# Changes to a nanobody directed at a bacterial cupin domain-containing protein

The target is a cupin domain-containing protein from bacteria.

Target sequence: MDVKFFEFDKLPFEKVTDKVYRHYVWGEKIMLVYFKLEKGAIVPEHHHPNEQVTYILKGSVEVTTQGKKYVVKQGEVLILPANVPHRFEALEDCIDLDVFSPPRQDWLDGTDSYLKK

Starting nanobody, numbered sequentially along the chain: QVQLQESGGGLVQPGGSLRLSCAASGRTDDIKPMGWFRQAPGKGREFVASIHWAYGIIDYTDSVKGRFTISRDNAKNTMYLQMNNLKPEDTATYYCARSAGPLRRIRESKVDHWGQGTQVTVSS

A model of the two together, with the target as the first chain:
């Protein structure tokens, strides 16, 4: 893969679901994601094979995982191992910077499965 | 507010060539794939070619590989489909399309903007 340069903050948002917006870039082994979450946004409980680092740049989110709740605030990081189920709720308007390793193949292929009924 | 306008369709004999153009008005993003779909009379719309400019990913449906070439001129904000060695089964309305999100390749269910279509007819 060649060197890629992006003006990350200027990439257009995709609306994922109500109150949840994202844009992302990926390399061979890592995906970087900018999430914009409006107050009250919910990412339903799901899991994926990717290790996830969640770094809150603005606001706060409540993360429910393995029977525990974490309130992750600005400047704080939560690391979610592969396949650990988790649910996010934005307690206020948030900017959430996520890293996935490997890149989310379901996003790149358009087959996101965490929205199953 | 993106609008897509195709041009370059027409009538051509088997073995001939055409170049389709898709001019985009408004801002387009390198991170979202664009592509071409086609629809023959009485058939569903099918994928033809996809280009992801930011990652340099190009993909074709099997029946056009080696005959069609997708490209993009960023300075003109225009996508092209060069169609060589045309066959009667290539007869269809060709649509340019833009993906809603930054997928690896364009998928019909994820298109947020379609052109109006340009007719390609391959007959003797």
């Amino acid at each position: 893969m060649d060197v890629k340069f992006f003006e990350f903050d200027k990439l257009p948002f995709e609306k994922v679901t109500d109150k949840v917006y994202r844009h992302y870039v990926w390399g061979e082994k890592i995906m970087l994601v900018y999430f914009k979450l409006e107050k009250g946004a919910i990412v339903p409980e799901h899991h994926h094979p990717n290790e996830q680092v969640t770094y809150i740049l603005k606001g706060s989110v409540e993360v429910t995982t393995q029977g525990k709740k974490y309130v992750v605030k600005q400047g704080e990081v939560l690391i979610l191992p592969a396949n650990v189920p988790h649910r996010f709720e934005a307690l206020e308007d948030c900017i959430d910077l996520d890293v996935f390793s490997p890149p989310r193949q379901d996003w790149l292929d358009g087959t996101d499965s965490y929205l199953k009924k | 507010q993106v609008q897509l306008q195709e041009s370059g369709g027409g009538l051509v004999q088997p073995g001939g060539s055409l170049r389709l153009s898709c001019a985009a008005s408004g801002r387009t993003d390198d991170i979202k794939p664009m592509g071409w779909f086609r629809q023959a009379p009485g058939k569903g719309r099918e994928f033809v070619a996809s280009i992801h400019w930011a990652y340099g990913i190009i993909d074709y449906t099997d029946s056009v590989k080696g005959r069609f070439t997708i490209s993009r001129d960023n300075a003109k904000n225009t996508m092209y489909l060069q169609m060589n060695n045309l066959k009667p089964e290539d007869t269809a309305t060709y649509y340019c399309a833009r993906s809603a999100g930054p997928l690896r390749r364009i998928r019909e269910s994820k298109v947020d903007h379609w052109g109006q279509g340009t007719q390609v007819t391959v007959s003797s």

All structures and outcomes described here are computed predictions, not measurements.

## Round 1: G56D and L103I

Together, G56D and L103I likely favor complex formation. In CDR2, G56 has no steady partner, whereas D56 forms a salt bridge with target K4, and neighboring binder Y55 gains packing on target M1. In CDR3, position 103 only grazes target W107, L108 and G110, trading a light touch on W26 for one on Y24. The charge pair is a plausible cause, but neither change is isolated. Both enter the working design.

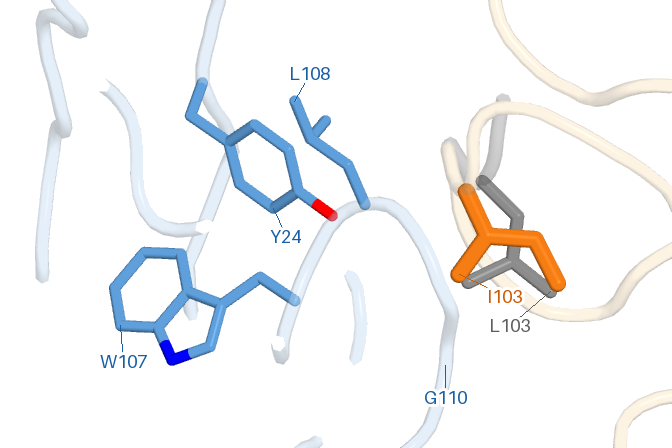
L103I, with the old side chain in gray, the new one in orange, and target Y24, W107, L108 and G110 in blue. Only one of the repeated predictions is pictured each time, with dashes for its possible hydrogen bonds; the text counts only contacts that most of the models share.

## Round 2: Y55V

With Y55V, predicted binding drops sharply. Binder Y55 rests against target M1, F6 and W26 and hydrogen-bonds to the W26 backbone, while the variant cannot be placed with confidence. A short, branched valine probably cannot reproduce that fit, and Y55 stays.

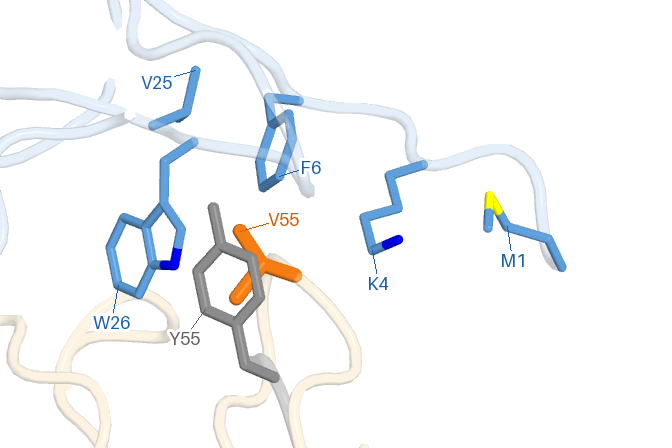
Y55V beside target M1, K4, F6, V25 and W26.

## Round 3: I103Q

Introducing I103Q is predicted to leave binding about the same. Glutamine replaces the glancing contacts of isoleucine with a hydrogen bond to target E14. Binder K110 also gains a salt bridge with target D112 and no longer sits near the like charge of target K116. These favorable-looking contacts do not explain the flat result. The working design keeps I103.

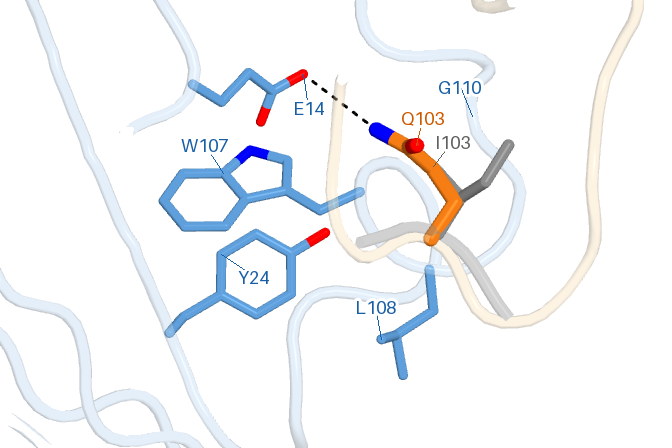
I103Q with target E14, Y24, W107, L108 and G110.

## Round 4: Y55K

The Y55K variant has far weaker computed binding than the working design and is set aside. No reliable binding mode emerges. Lysine is long, but its flexible, charged side chain is presumably a poor substitute for tyrosine against nonpolar target M1, F6 and W26.

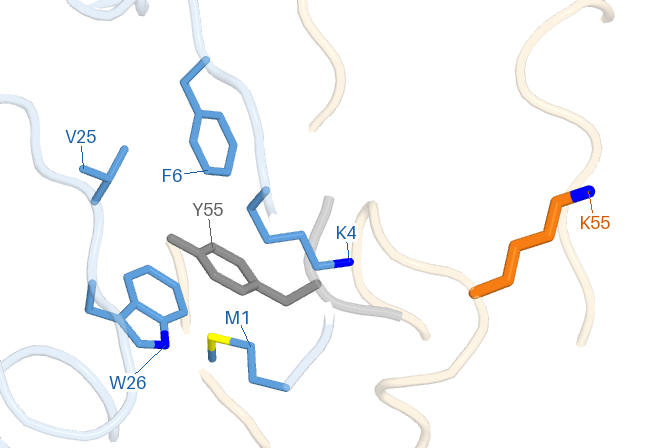
Y55K laid onto the earlier design's pose, with target M1, K4, F6, V25 and W26.

## Round 5: R104L

Where R104L is made, modelled affinity falls steeply. R104 in CDR3 grips a target helix through a hydrogen bond to Q105, a salt bridge with D109, and both packing and a backbone-to-backbone hydrogen bond with L108. The variant has no dependable placement. Leucine could still pack, so the loss suggests that arginine's charged, hydrogen-bonding tip matters. R104 is retained.

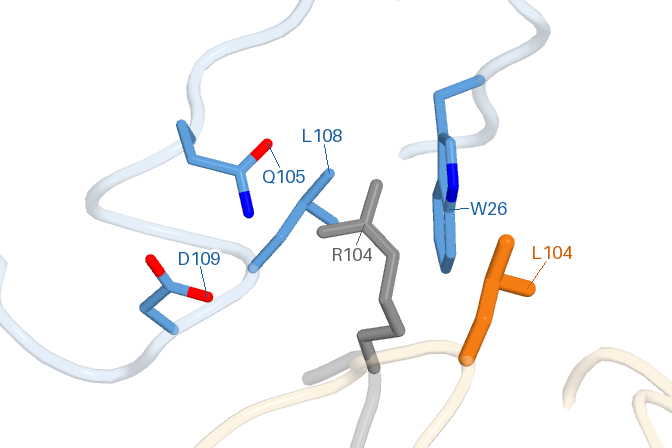
R104L beside target W26, Q105, L108 and D109.

## Round 6: D56S and K110F

D56S with K110F likely disfavors complex formation by a wide margin, and neither is kept. Serine lacks the charge that pairs binder D56 with target K4. Phenylalanine removes a like charge near target K116, but puts a bulky ring where binder K110 lies against target G110. The resulting complex is uncertain, and either change could be responsible.

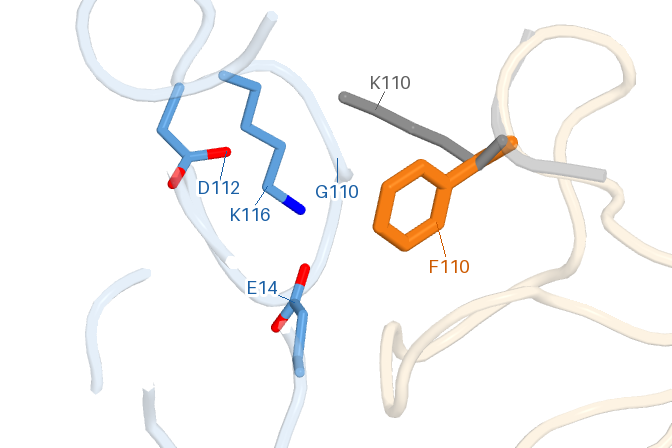
Binder change K110F with target E14, G110, D112 and K116.

## Round 7: I103L and R104N

With I103L and R104N, expected binding goes far down, and the working design is unchanged. No trustworthy arrangement of the chains is found. Binder I103 makes only light contacts, while asparagine is too short to mimic R104 and has no charge to pair with target D109. That reading agrees with round 5, although the two changes cannot be separated here.

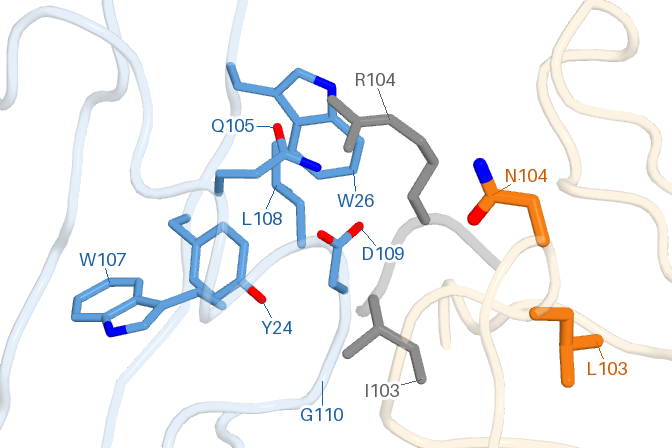
I103L and R104N laid onto the earlier design's pose, with target Y24, W26, Q105, W107, L108, D109 and G110.

## Round 8: P102Q

Introducing P102Q is predicted to raise binding. P102 in CDR3 simply packs against Y24 on a target strand. Q102 keeps that packing and hydrogen-bonds to the Y24 backbone, while its own backbone bonds to target E14 and Y24. Unlike proline, glutamine offers a backbone NH and a polar side chain, which may explain the gain.

Elsewhere, binder K32 gains a hydrogen bond to the backbone of target F13, while binder I31, H52 and R107 lose packing on target F6, W26 and G110, respectively. Q102 joins the working design.

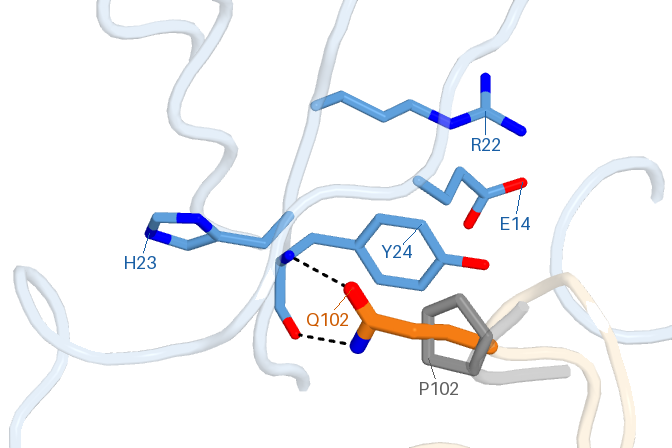
P102Q beside target E14, R22, H23 and Y24.

## Round 9: Q102F and R104S

The variant carrying Q102F and R104S has much weaker predicted binding than the working design and is dropped. Its position on the target is unresolved. Phenylalanine cannot make glutamine's side-chain hydrogen bond to the backbone of target Y24, and serine cannot form a salt bridge with target D109. Both losses may contribute.

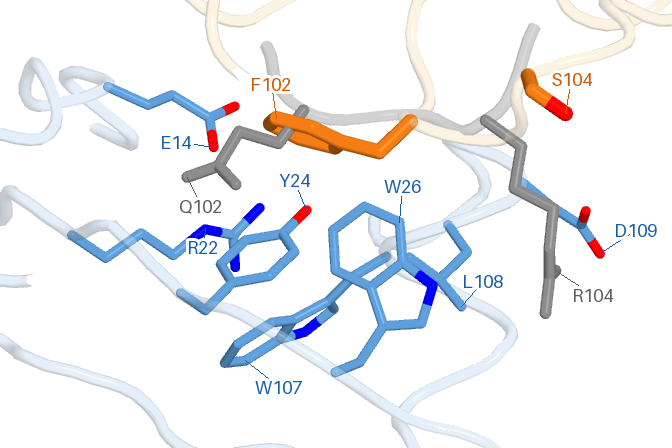
Q102F and R104S with target E14, R22, Y24, W26, W107, L108 and D109.

## Round 10: I103L

Where I103L is made alone, computed affinity plunges. Binder I103 now packs against target L108 and G110, and the leucine variant finds no convincing fit. The contacts do not explain so large an effect from an isomer, especially one present in the starting nanobody. Side-chain branching may matter more in the loop that now carries Q102. I103 stays.

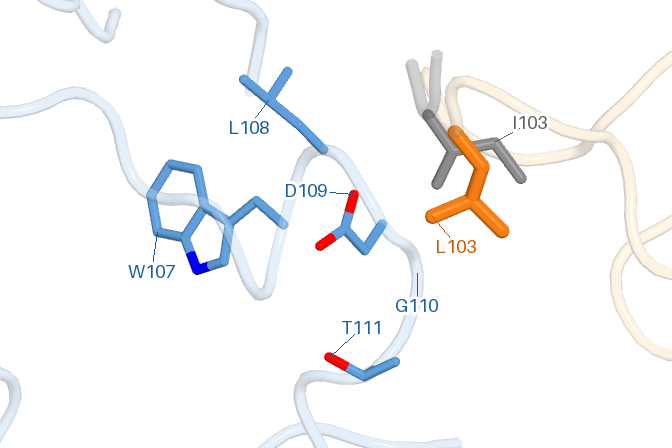
I103L laid onto the earlier design's pose, with target W107, L108, D109, G110 and T111.

## Round 11: I103K

I103K likely disfavors complex formation strongly and is not adopted. The modelled complex is too uncertain to show new contacts. Together with round 10, this suggests that the spot against target L108 and G110 now suits the compact, branched shape of isoleucine, so lysine's charge need not be the whole cause.

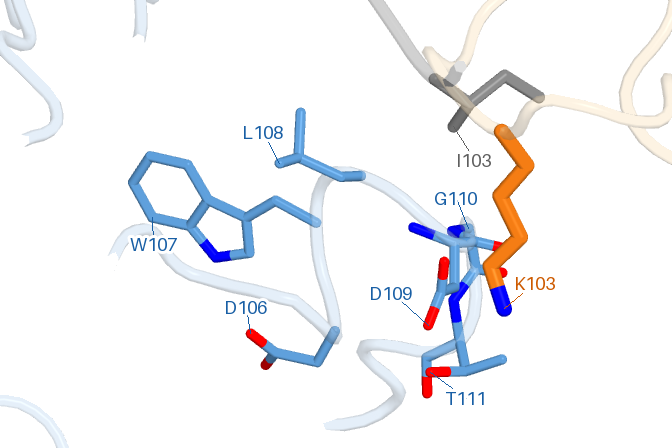
I103K laid onto the earlier design's pose, with target D106, W107, L108, D109, G110 and T111.

## Round 12: Y55W

With Y55W, predicted binding goes down greatly, so tyrosine remains. The variant cannot be positioned reliably, and an aromatic ring alone appears insufficient. Tryptophan is bulkier and carries its hydrogen-bond donor elsewhere, so it may be unable to pack on target M1, F6 and W26 while also reaching the W26 backbone.

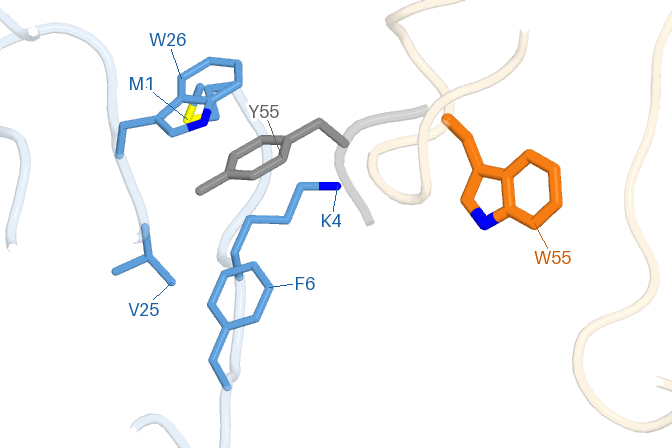
Y55W laid onto the earlier design's pose, with target M1, K4, F6, V25 and W26.

## Round 13: Y55G

Introducing Y55G is expected to lower binding severely, and the change is discarded. No well-defined complex results. Glycine removes the entire side chain that meets target M1, F6 and W26, and it may also loosen CDR2.

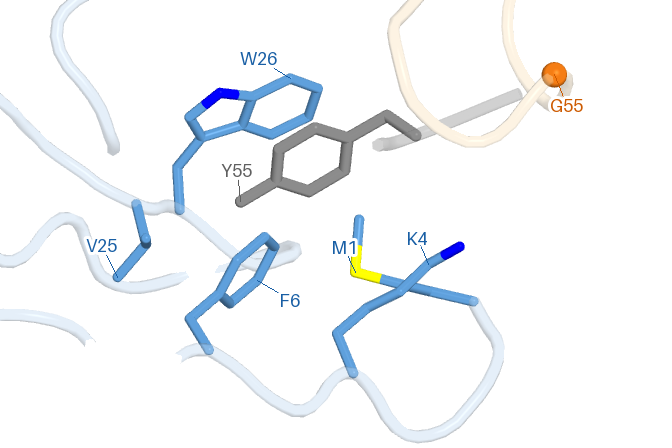
Y55G laid onto the earlier design's pose, near target M1, K4, F6, V25 and W26.

## Round 14: Y55S

The Y55S variant is predicted to bind far more weakly than the working design, which keeps Y55. The variant's placement is uncertain. Serine retains a hydroxyl, but without the ring it probably neither covers target F6 and W26 nor reaches the W26 backbone.

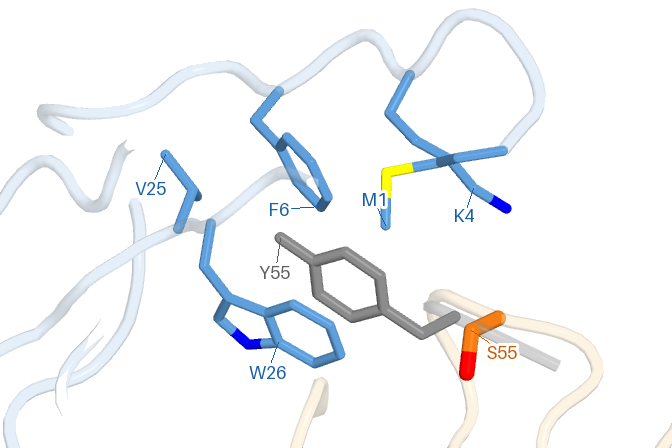
Y55S laid onto the earlier design's pose, beside target M1, K4, F6, V25 and W26.

## Round 15: A54I

Where A54I is made, modelled affinity drops heavily. A54 in CDR2 sits against target F6, with its backbone hydrogen-bonded to target K4. The variant yields no credible binding mode, perhaps because a larger, branched side chain prevents this close approach. A54 is retained.

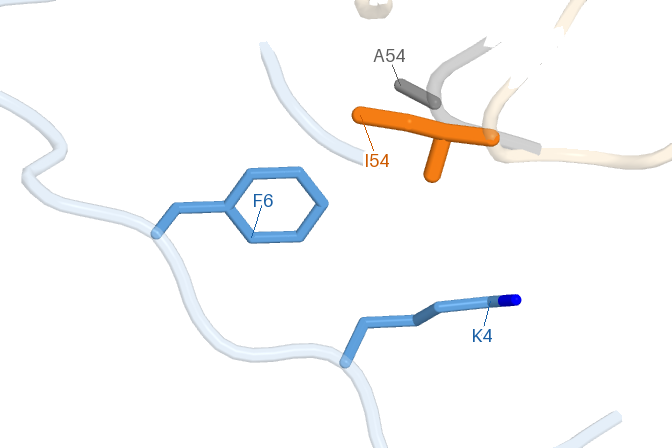
A54I beside target K4 and F6.

## Round 16: D29E and Y55F

D29E with Y55F likely makes complex formation much less favorable, and neither is carried forward. The variant's contacts cannot be assigned with confidence. Glutamate lengthens a CDR1 side chain that rests on target P12, while phenylalanine keeps the ring at binder position 55 but lacks the hydroxyl to bond with the backbone of target W26. Losing that bond is a plausible cause, but D29E may also contribute.

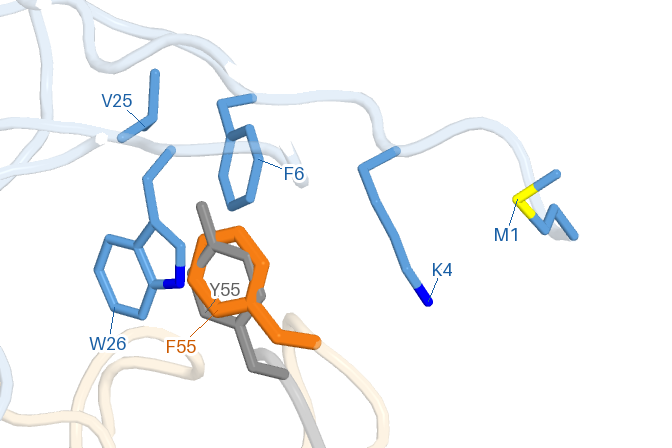
Y55F with target M1, K4, F6, V25 and W26.

## Round 17: K32Y

With K32Y, predicted binding goes up. K32 in CDR1 hydrogen-bonds to the backbone of target F13, whereas Y32 packs against target P12. Binder H52 also regains its packing on target W26. Aromatic rings often sit well against proline, and the added packing may outweigh the lost hydrogen bond. Y32 enters the working design.

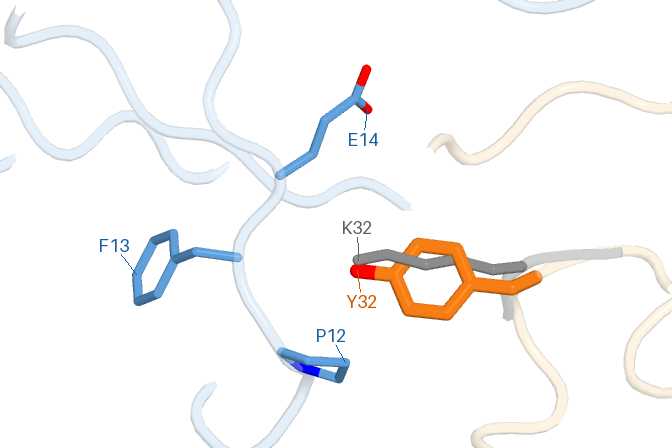
K32Y beside target P12, F13 and E14.

## Round 18: Y55K and A100G

Introducing Y55K and A100G is predicted to lower binding drastically, and the working design stands. No reliable complex is obtained. A100 in CDR3 only brushes target E14, while binder Y55 is closely engaged with target M1, F6 and W26. Round 4 suggests that Y55K could account for the loss, but the effect of A100G alone is unknown.

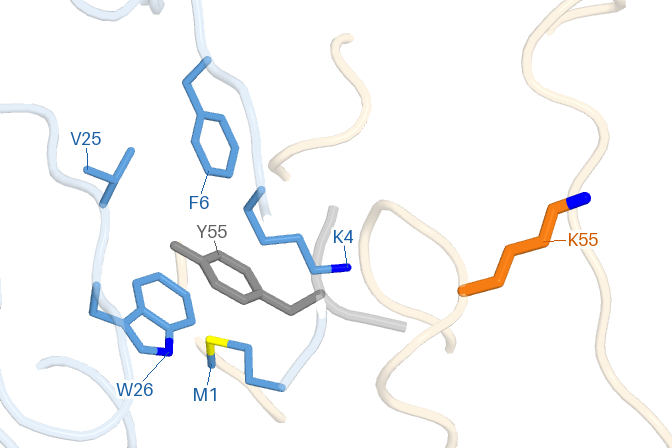
Y55K laid onto the earlier design's pose, near target M1, K4, F6, V25 and W26.

## The design with K32Y, G56D, P102Q and L103I

The best design overall is that of round 17. Its predicted binding is far better than that of the starting nanobody, and its interface is modelled with moderate confidence.

Final sequence: QVQLQESGGGLVQPGGSLRLSCAASGRTDDIYPMGWFRQAPGKGREFVASIHWAYDIIDYTDSVKGRFTISRDNAKNTMYLQMNNLKPEDTATYYCARSAGQIRRIRESKVDHWGQGTQVTVSS

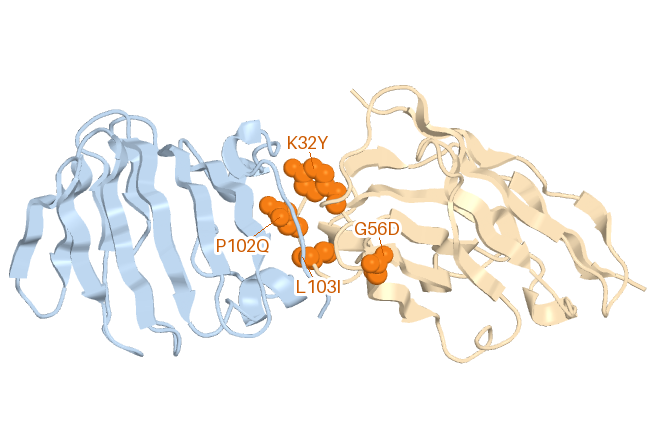
The whole final complex, with the target in pale blue, the binder in pale orange, and side chains that differ from the start as orange spheres.

## What the predictions favor

In CDR2, the predictions favor tyrosine at 55, which combines packing on target M1, F6 and W26 with a hydrogen bond to the W26 backbone. Beside it they favor a small alanine at 54 against target F6. An aspartate at 56, paired with target K4, also appears useful, although it is never tested alone.

In CDR3, they favor arginine at 104 for target Q105, L108 and D109, and glutamine at 102 for packing and hydrogen bonding at target Y24. Isoleucine suits position 103, against target L108, though glutamine does about as well while binder P102 is present. In CDR1, they favor tyrosine over lysine at 32, joining binder D29 and I31 around target P12.

The changes to avoid are replacing binder Y55, even with tryptophan, removing the long, charged side chain at 104, adding bulk at 54, and placing leucine or lysine at 103 next to Q102.